# Reading a binder against an arginine-rich surface

## The surface to be covered

The target is an RNA-binding protein from Thermoprotei, and the surface the binder covers is strongly basic. Arg24, Arg55, Lys58, Arg68, Arg87 and Arg89 of the target line much of it, with Ser23, Asn28, Leu57 and Gly88 in between. Farther along the chain, a stretch from Ser110 to Gly120 adds Lys111, Val112 and Phe115.

The binder is a small four-helix protein of 91 residues. In the starting design, helix 1 lies along the Ser110 to Gly120 stretch, while helix 3, the loop after it and helix 4 face the arginines. Many of the binder's contact residues are acidic.

Every structure and every binding effect here comes from computation; none has been measured.

Target: MDKKIHDQGTSTRELIKRKRAQSRCDVNIGKKGVTEQVLNEIKRRLELEKVVKVRILKSALQVTGMDRRSLAEYVARQLNARLVEVRGRTFILAKYEGERDENIKYENKSKVVRFSEEGG

Starting binder: VSERIKRLIYTALRLLEEADRENNSEDEDLLIDEAKAIFRLILRIALESGSEDAIRIAARAAHEYLVPYLDDDDDEELFELIEELYRRYVQ

The predicted pose of the binder on its target:
């Protein structure tokens, strides 16, 4: 059902789906907070892989005093990257690729509703 | 068993939704810790039952909804259990 997405290997939408399904994150933000080093690593992966999954360790929230949504938004702004979703203490960033639907930001349905719809 | 597990899953998911709305990091962490404890109970009940259906339901829910809240350093044991059950029974 891929309409209007040119075959260039893997589309950004498919890459996001793969990252959403990926259990391990690509980069952790830890007790040193949002450092230049961690930002550079995330940027490097965005350039190479177009989509990056980041984990916010509990210690990062403690040392920065930020909540996870604010931290994810901050990182996205610093890297001029699209914040695709925040789920728990993880978030997914993507490179901008022109005009994209920006409605995917946070979980769009309650967890309770999603679970009930999955038959379970 | 599967219905008991589903009721517990809903309880844990409501805690995670509340955690998502919490602005205070200590309160958020407490809600997440409570959800973790409930999922540990869910997994234990499922595994003790021997029901593949119960294990599948528990593992799918933990993989989809709890794993994003786990910390590599603090929760590695739980993470690996969830992912092993997910691979074995769901995938």
């Amino acid at each position: 059902m891929d309409k209007k997405i040119h075959d260039q290997g893997t589309s950004t939408r498919e890459l996001i789906k793969r990252k959403r399904a990926q259990s391990r994150c690509d980069v952790n933000i830890g007790k040193k907070g949002v450092t230049e080093q961690v930002l550079n690593e995330i940027k490097r992966r965005l350039e190479l892989e177009k989509v990056v999954k980041v984990r916010i360790l509990k210690s990062a929230l403690q040392v920065t005093g930020m909540d996870r949504r604010s931290l994810a938004e901050y990182v996205a702004r610093q890297l001029n990257a699209r914040l695709v979703e925040v789920r728990g203490r993880t978030f997914i960033l993507a490179k901008y690729e022109g005009e994209r639907d920006e409605n995917i930001k946070y979980e769009n349905k309650s967890k309770v509703v999603r679970f009930s719809e999955e038959g379970g | 068993v599967s219905e008991r597990i589903k009721r517990l899953i809903y309880t844990a998911l409501r805690l995670l939704e509340e955690a998502d709305r919490e602005n205070n990091s200590e309160d958020e962490d407490l809600l997440i810790d409570e959800a973790k404890a409930i999922f540990r109970l869910i997994l234990r009940i499922a595994l003790e039952s021997g029901s593949e259906d119960a294990i599948r339901i528990a593992a799918r829910a933990a993989h989809e909804y709890l794993v994003p809240y786990l910390d590599d350093d603090d929760d590695e044991e739980l993470f690996e259990l969830i992912e092993e059950l997910y691979r074995r029974y769901v995938q």

The starting design is the first baseline. Each mutant is compared with the baseline of the moment and replaces it only if predicted to bind better.

## Helices 1 and 3, beside the target's Phe115 and Arg87

Is binding to the target worse or better with Y65V, in helix 3 of the binder?

Much worse, by prediction, so the baseline stays. Tyr65 rests against the target's Lys111, Arg114 and Phe115, and its side chain hydrogen-bonds to the backbone of Phe115. Val65 has no reliably modelled position. Valine lacks both the ring and the hydroxyl, which probably costs this contact.

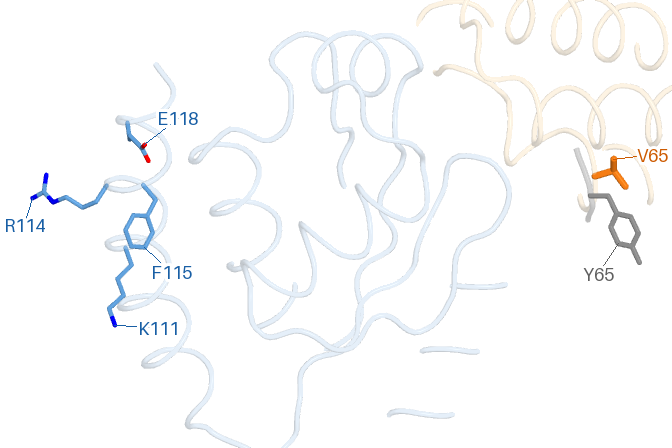
Y65V, with the old side chain in gray, the new one in orange and the target's Lys111, Arg114, Phe115 and Glu118 in blue. Here and below, any dashes link polar atoms that lie close in one sampled model; a bond that most other predictions lack is treated as absent in the text.

Say what V67A, also in helix 3, does to the interaction with the target.

It loosens the interaction, the model predicts, and the baseline stays. Val67 only grazes the target's Ser23 and Arg55. Ala67 gains a backbone hydrogen bond to Arg55, but the binder shifts, and Lys6, Ile9 and Tyr10 in helix 1 lose contacts with Gly120, Phe115 and Val112. The smaller side chain probably fills this spot less well.

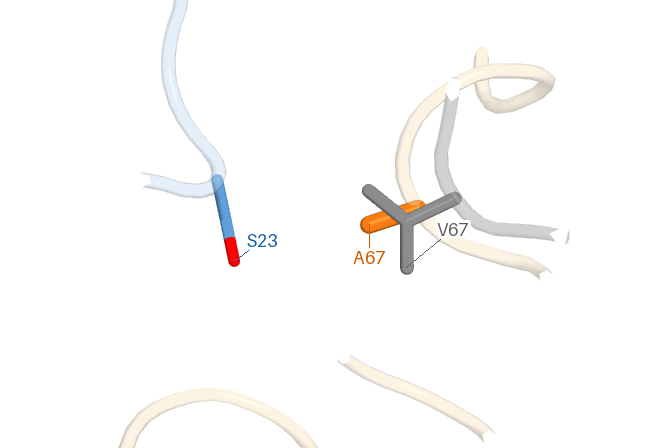
V67A in close-up, with the target's Ser23.

Y10K, in helix 1, would impair recognition of the target. True?

True; recognition is predicted to be impaired, and the mutation is dropped. Tyr10 lies against the target's Val112, Phe115 and Ser116, whereas Lys10 keeps no lasting contact. The pose shifts, and neighboring Lys6, Ile9 and Leu13 lose contacts too. A charged lysine is likely a poor replacement for an aromatic ring beside Val112 and Phe115.

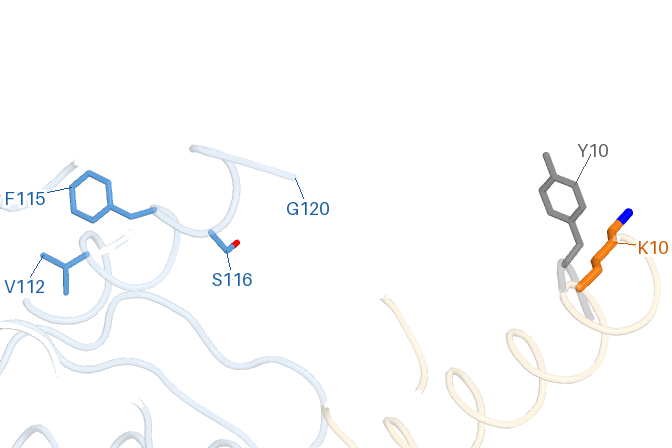
Y10K in close-up, with the target's Val112, Phe115, Ser116 and Gly120.

If E64L were adopted in helix 3, would it be worth keeping for binding purposes?

No, predicted binding declines with it, and the baseline holds. Glu64 forms salt bridges with the target's Arg87 and Arg114, although it also sits near Glu118, a like charge. Leu64 merely brushes Arg87, and helix 1 again loses contacts around Phe115. Leucine has no charge to offer an arginine, which plausibly explains the decline.

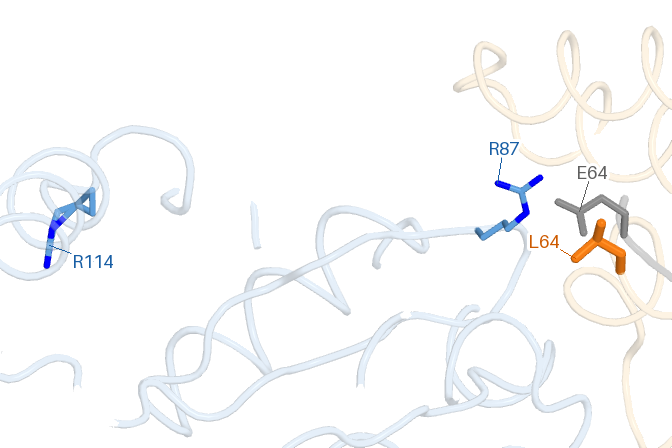
E64L in close-up, with the target's Arg87 and Arg114.

## Helix 3 and the loop that follows it

Does combining E28Q in helix 2, Y69W in helix 3 and D72E in the next loop make this a weaker binder of the target?

Not weaker; stronger, according to the prediction, and this mutant becomes the new baseline. Gln28 gives up a salt bridge with the target's Arg68. Trp69 trades Tyr69's contact with Lys111 for contact with Arg68 and Arg89, stays against Gly88 and adds a backbone hydrogen bond to Arg89. Glu72 keeps the hydrogen bond to Asn28 but moves its salt bridge from Arg55 to Arg24.

The whole pose shifts: helix 1 lets go of residues around Phe115, while His63 reaches Ala21 and Asp71 pairs with Arg89. A broad aromatic ring may suit the arginine-lined surface at position 69, but the three mutations arrive together, so none can claim the gain.

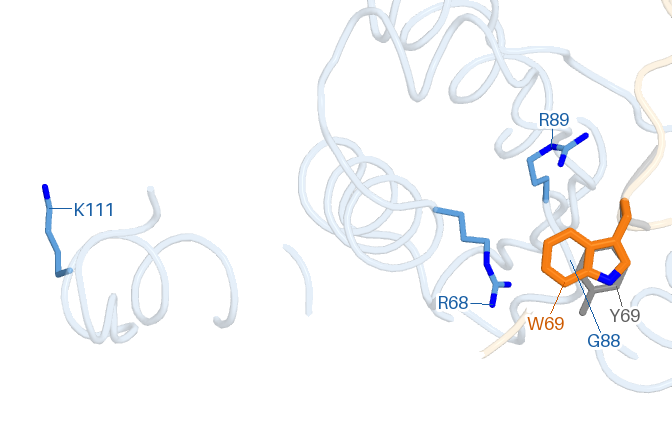
Y69W in close-up, with the target's Arg68, Gly88, Arg89 and Lys111.

On this new baseline, is binding worse or better with V67W?

Worse, by prediction, so the mutation is not kept. Val67 now makes a backbone hydrogen bond to the target's Arg55. Trp67 loses it, instead touching Ser23 and hydrogen-bonding to that residue's backbone. His63 and Phe79 lose contacts with Ala21 and Ser23. The likely problem is bulk: tryptophan takes up space that its neighbors use.

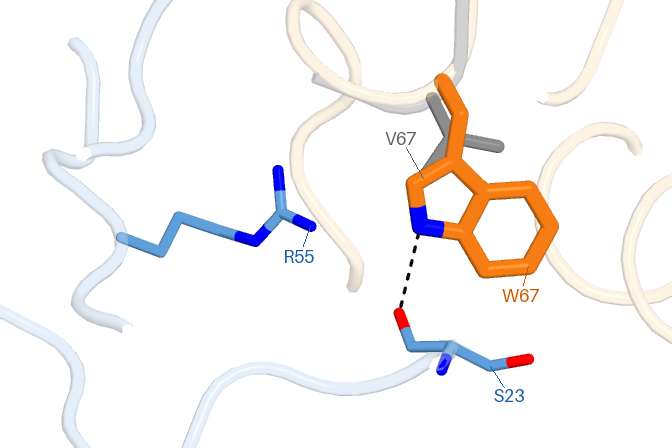
V67W in close-up, with the target's Ser23 and Arg55.

Say what E72W, in the loop, does to the interaction with the target.

It loosens the interaction severely, the model predicts; the baseline stays. Glu72 has a salt bridge with the target's Arg24 and a hydrogen bond to Asn28. Trp72 lies against Arg24 and Arg55 but makes neither of those bonds, and contacts from Val67 and Asp71 disappear as well. Here an aromatic surface seems unable to stand in for a negative charge.

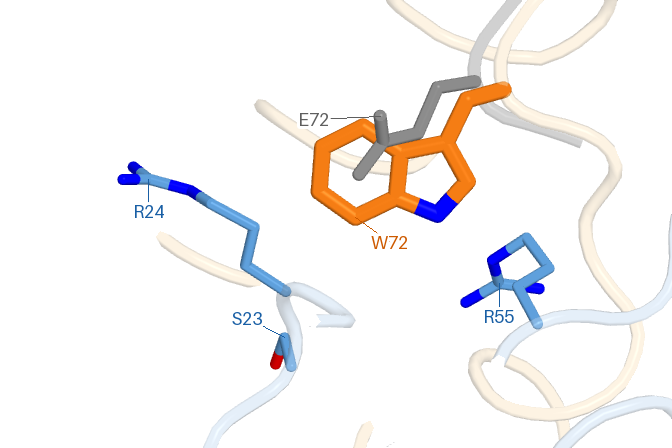
E72W, with the old binder laid onto the new pose, and the target's Ser23, Arg24 and Arg55.

D29Y in helix 2, together with L70D and D71E in the loop, would impair recognition of the target. True?

True, and the predicted impairment is large, so the baseline stays. Beforehand, Asp29 touches the target's Lys58, Leu70 makes a backbone hydrogen bond to Arg55, and Asp71 meets Leu57 and Lys58 while pairing with Arg89. Afterward, none of the three has a trustworthy modelled position. D71E even preserves the charge, so charge alone cannot account for the result, and the mutations cannot be separated.

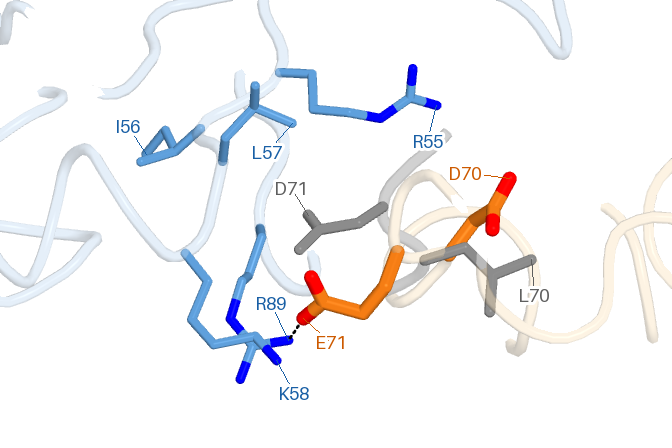
L70D and D71E in close-up, with the target's Arg55, Ile56, Leu57, Lys58 and Arg89.

If D20E in helix 1 were adopted with V67M and W69L in helix 3, would the set be worth keeping?

No, predicted binding falls sharply, and the set is discarded. Asp20 pairs with the target's Arg68 and Arg69, Val67 hydrogen-bonds through its backbone to Arg55, and Trp69 covers Arg68, Gly88 and Arg89. The model places none of the replacements with confidence. Losing the aromatic ring at position 69 may contribute, but nothing isolates it.

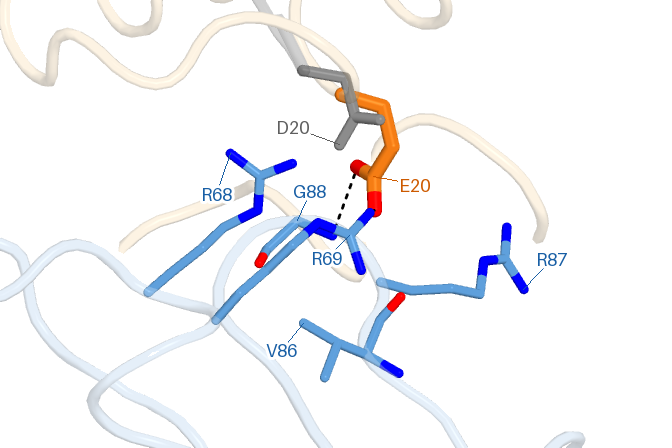
D20E in close-up, with the target's Arg68, Arg69, Val86, Arg87 and Gly88.

V67A comes up again, now on the changed baseline: does it make this a weaker binder?

Yes, a weaker binder, by prediction, and the baseline remains. Val67's backbone hydrogen bond to the target's Arg55 is gone, and Ala67 only skims that residue. A new salt bridge between Glu64 and Arg87 does not make up for it. As before, alanine is probably too small to hold this position well.

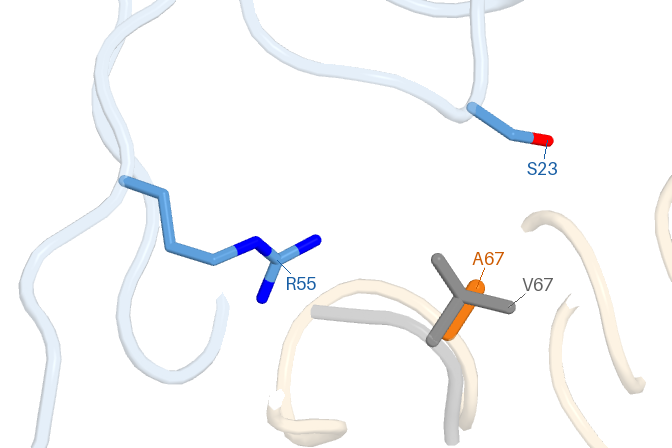
V67A in close-up on the newer baseline, with the target's Ser23 and Arg55.

Is binding worse or better with D20E in helix 1, P68F in helix 3 and E72V in the loop, all at once?

Much worse, the prediction says, so nothing is carried forward. Asp20 pairs with the target's Arg68 and Arg69; Pro68 touches Arg87 and shares a backbone hydrogen bond with Arg89; Glu72 engages Arg24 and Asn28. No replacement has a dependable modelled position. E72V removes a negative charge facing Arg24, a plausible cost, though its share remains unknown.

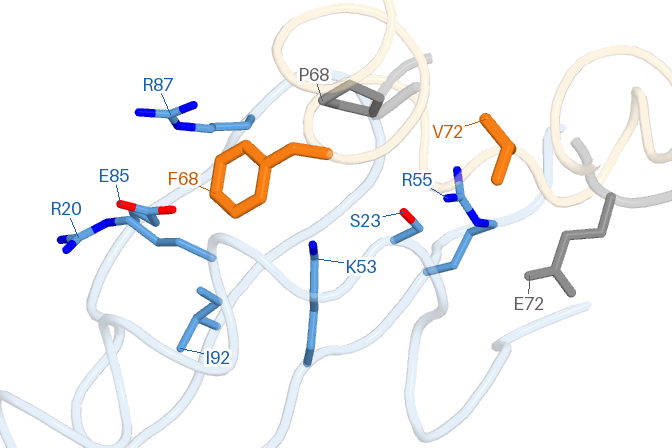
P68F and E72V, with the mutant laid onto the earlier design's pose, and the target's Arg20, Ser23, Lys53, Arg55, Glu85, Arg87 and Ile92.

Say what E72D does to the interaction with the target.

Nothing notable; the interaction is predicted to hold about as before, and the baseline keeps Glu72. Asp72 retains the hydrogen bond to the target's Asn28 but loses the salt bridge with Arg24. The preserved negative charge probably matters more than the exact length of the side chain.

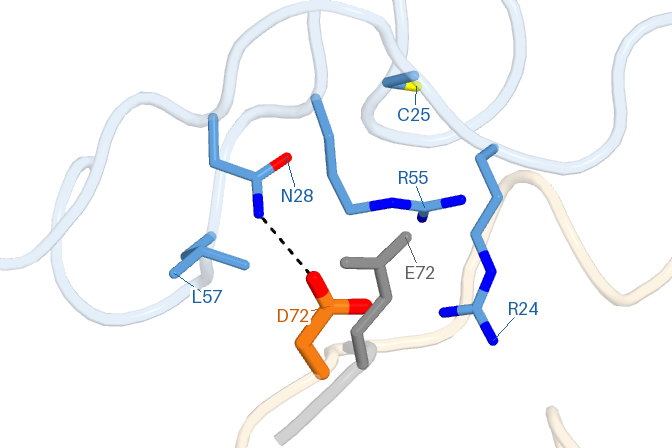
E72D in close-up, with the target's Arg24, Cys25, Asn28, Arg55 and Leu57.

## The loop and helix 4, around Ser23 and Arg24

D71Y in the loop, joined by F79Y and E83L in helix 4, would impair recognition of the target. True?

True; recognition is predicted to suffer, and the baseline stays. Tyr71 still touches the target's Leu57 and Lys58 and hydrogen-bonds to Arg89, but Asp71's salt bridge is gone. Tyr79 loosens its hold on Ser23 and Arg24. Leu83 stays against both but loses its salt bridge with Arg24, which Glu80 picks up. Two acids lost beside basic residues may explain the decline, though the mutations are not separated.

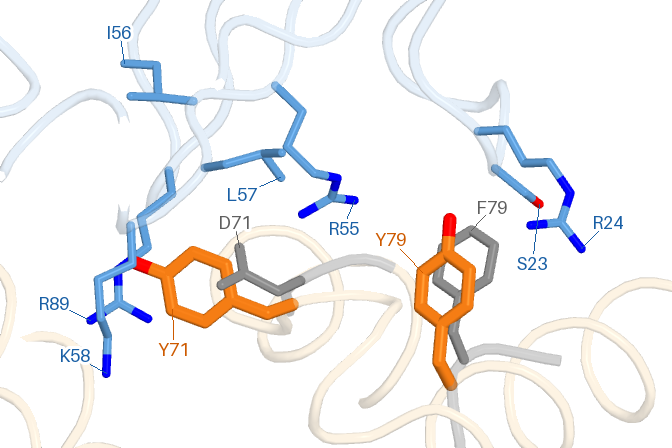
D71Y and F79Y in close-up, with the target's Ser23, Arg24, Arg55, Ile56, Leu57, Lys58 and Arg89.

If L70T were adopted in the loop, would it be worth keeping?

No, predicted binding declines, and Leu70 remains. Both Leu70 and Thr70 make a backbone hydrogen bond to the target's Arg55, so the listed contacts do not explain the loss. Threonine is smaller and more polar, which may suit this position less well.

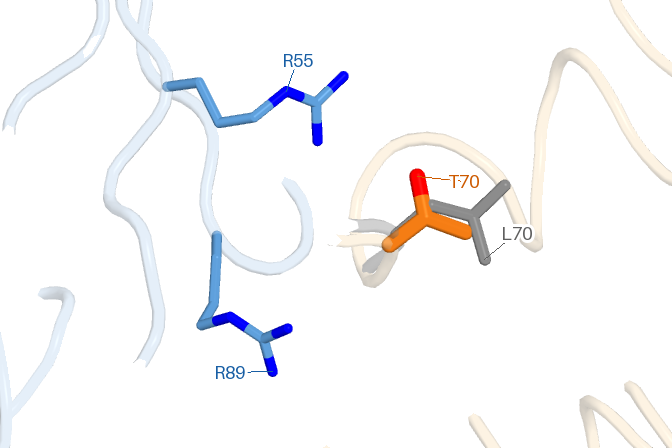
L70T in close-up, with the target's Arg55 and Arg89.

Does H63N, in helix 3, make this binder a weaker binder of the target?

Not weaker; much stronger, by prediction, and this mutant becomes the baseline. Asn63 keeps both of His63's hydrogen bonds, to the backbone of the target's Ala21 and to Ser23, and still touches Ser23. It gives up contact with Ala21, and Asp71 loses its salt bridge with Arg89. A compact polar side chain evidently suffices for the hydrogen bonds, but the contacts do not explain so large a gain.

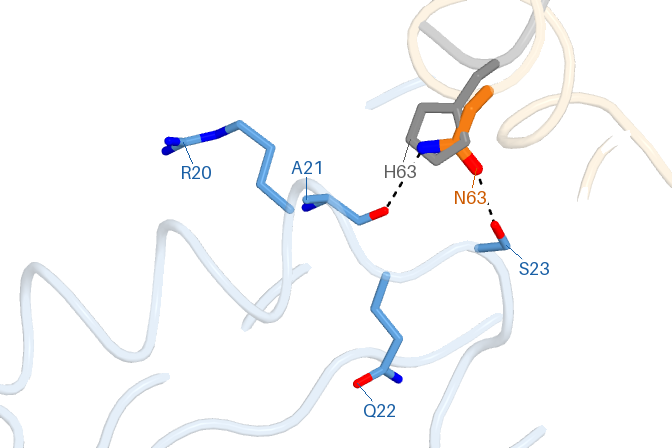
H63N in close-up, with the target's Arg20, Ala21, Gln22 and Ser23.

Is binding worse or better with E76D, in helix 4?

Neither; it is predicted to stay about the same, and Glu76 remains. In this comparison, neither Glu76 nor Asp76 holds a lasting contact with the target, though Asn63 loses its touch on Ser23. Both side chains carry the same charge, which fits the small effect.

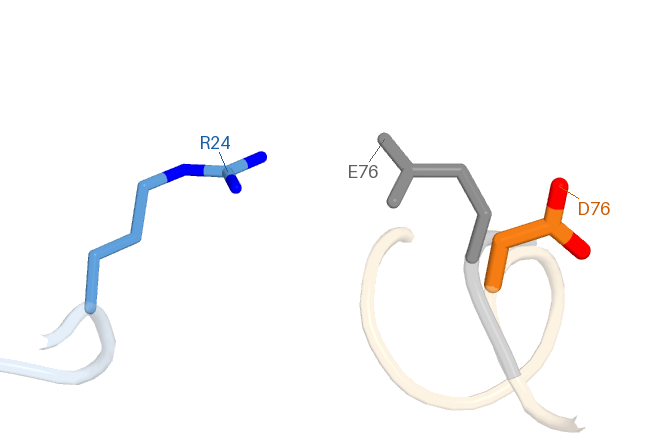
E76D in close-up, with the target's Arg24.

Say what F79L, also in helix 4, does to the interaction with the target.

It tightens the interaction, the model predicts, and the mutant becomes the baseline. Phe79 lies against the target's Ser23, Arg24 and Arg55, while Leu79 keeps only Arg24. The contact list shrinks, so it does not explain the gain. A smaller nonpolar side chain appears to be enough here.

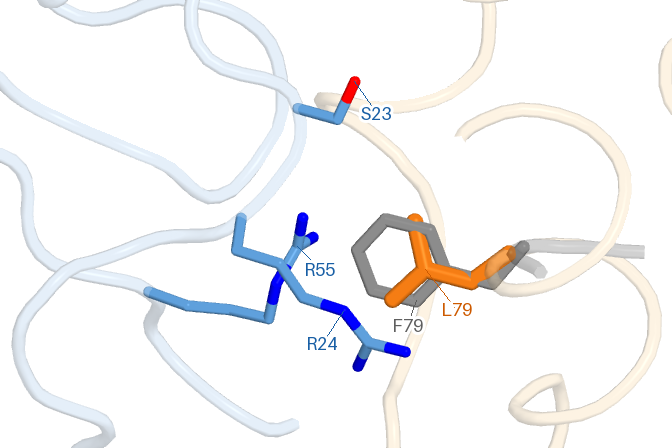
F79L in close-up, with the target's Ser23, Arg24 and Arg55.

L70I in the loop, with E76Q and E83Y in helix 4, would impair recognition of the target. True?

True, and by a wide margin in the prediction, so the baseline stands. Ile70 keeps the backbone hydrogen bond to the target's Arg55. Gln76 and Tyr83 lose the salt bridges that Glu76 and Glu83 make with Arg24, and Glu72 loses its own. Glu80 gains one, and Tyr86 reaches the backbone of Ala21, yet Asn63 and Leu79 let go. Less negative charge around Arg24 is the likeliest reason, though the mutations come as a group.

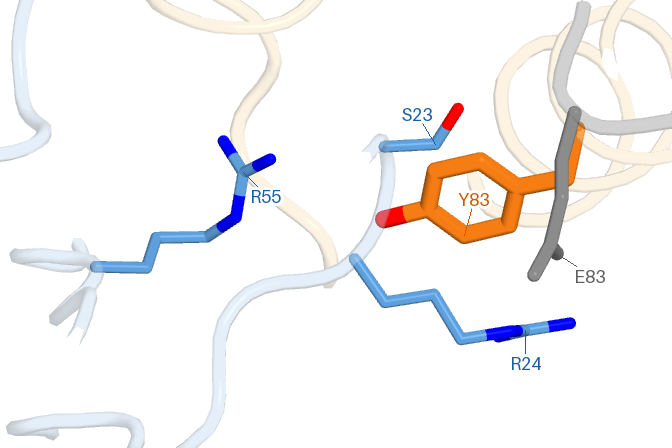
E83Y in close-up, with the target's Ser23, Arg24 and Arg55.

## The acidic residues of helices 1 to 3

If D20Q, D29N and E64S were adopted together, would they be worth keeping?

No, predicted binding declines, and the baseline is unchanged. Asp20's salt bridges with the target's Arg68 and Arg69 and its backbone hydrogen bond to Arg68 fade to slight contact in Gln20. Asn29 gains a hydrogen bond to Arg89, while Ser64 loses Glu64's backbone hydrogen bond to Arg87. Removing three negative charges from a binder facing arginines probably hurts, but the shares cannot be divided.

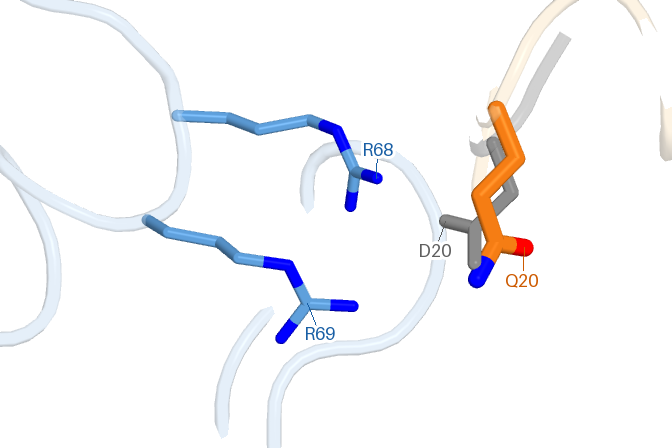
D20Q in close-up, with the target's Arg68 and Arg69.

## The finished interface

The overall best is therefore the baseline that gained F79L. It differs from the starting design by E28Q, H63N, Y69W, D72E and F79L, and is predicted to bind far better.

Final binder: VSERIKRLIYTALRLLEEADRENNSEDQDLLIDEAKAIFRLILRIALESGSEDAIRIAARAANEYLVPWLDEDDDEELLELIEELYRRYVQ

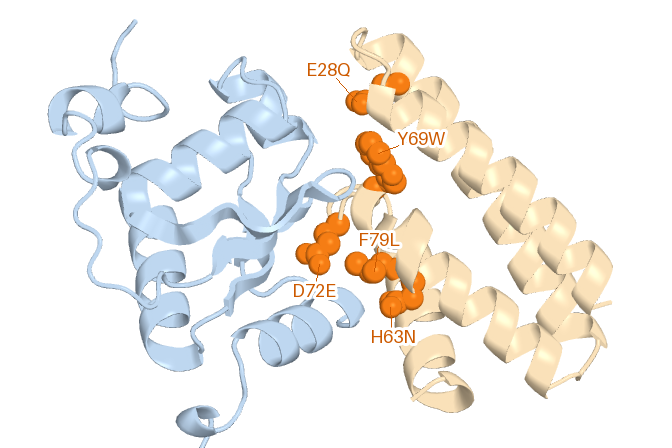
The whole final complex, with the target in pale blue, the binder in pale orange and the side chains that differ from the start as orange spheres.

## What this target wants from a binder

Above all, the predictions favor negative charge facing the target's basic residues. At position 72, aspartate and glutamate perform about equally, while tryptophan is far worse. Asp20 faces Arg68 and Arg69, and Glu76 and Glu83 face Arg24. Sets that neutralize these acids fare badly, but no single mutation proves how much each matters. At position 76, aspartate serves as well as glutamate.

Helix 3 supplies the center. Position 67 favors valine: alanine is worse on two baselines, and tryptophan is worse too. Position 63 favors asparagine, a compact polar residue that hydrogen-bonds to Ser23 and the backbone of Ala21. Trp69 covers Arg68, Gly88 and Arg89, and Pro68 sits by Arg87 and Arg89; both look useful, but they are tested only within groups. An acid at position 64 is favored over leucine, at least in the starting pose.

In the loop, leucine is preferred to threonine at position 70, for reasons the contacts leave open. Asp71 touches Leu57 and Lys58, and Asp74 pairs with Lys58. In helix 4, position 79 favors leucine over phenylalanine.

What to avoid, on these predictions, is trading acids for neutral or bulky side chains near the arginines, or resizing Val67. Contact counting also has limits: H63N and F79L both improve the prediction while touching less of the target.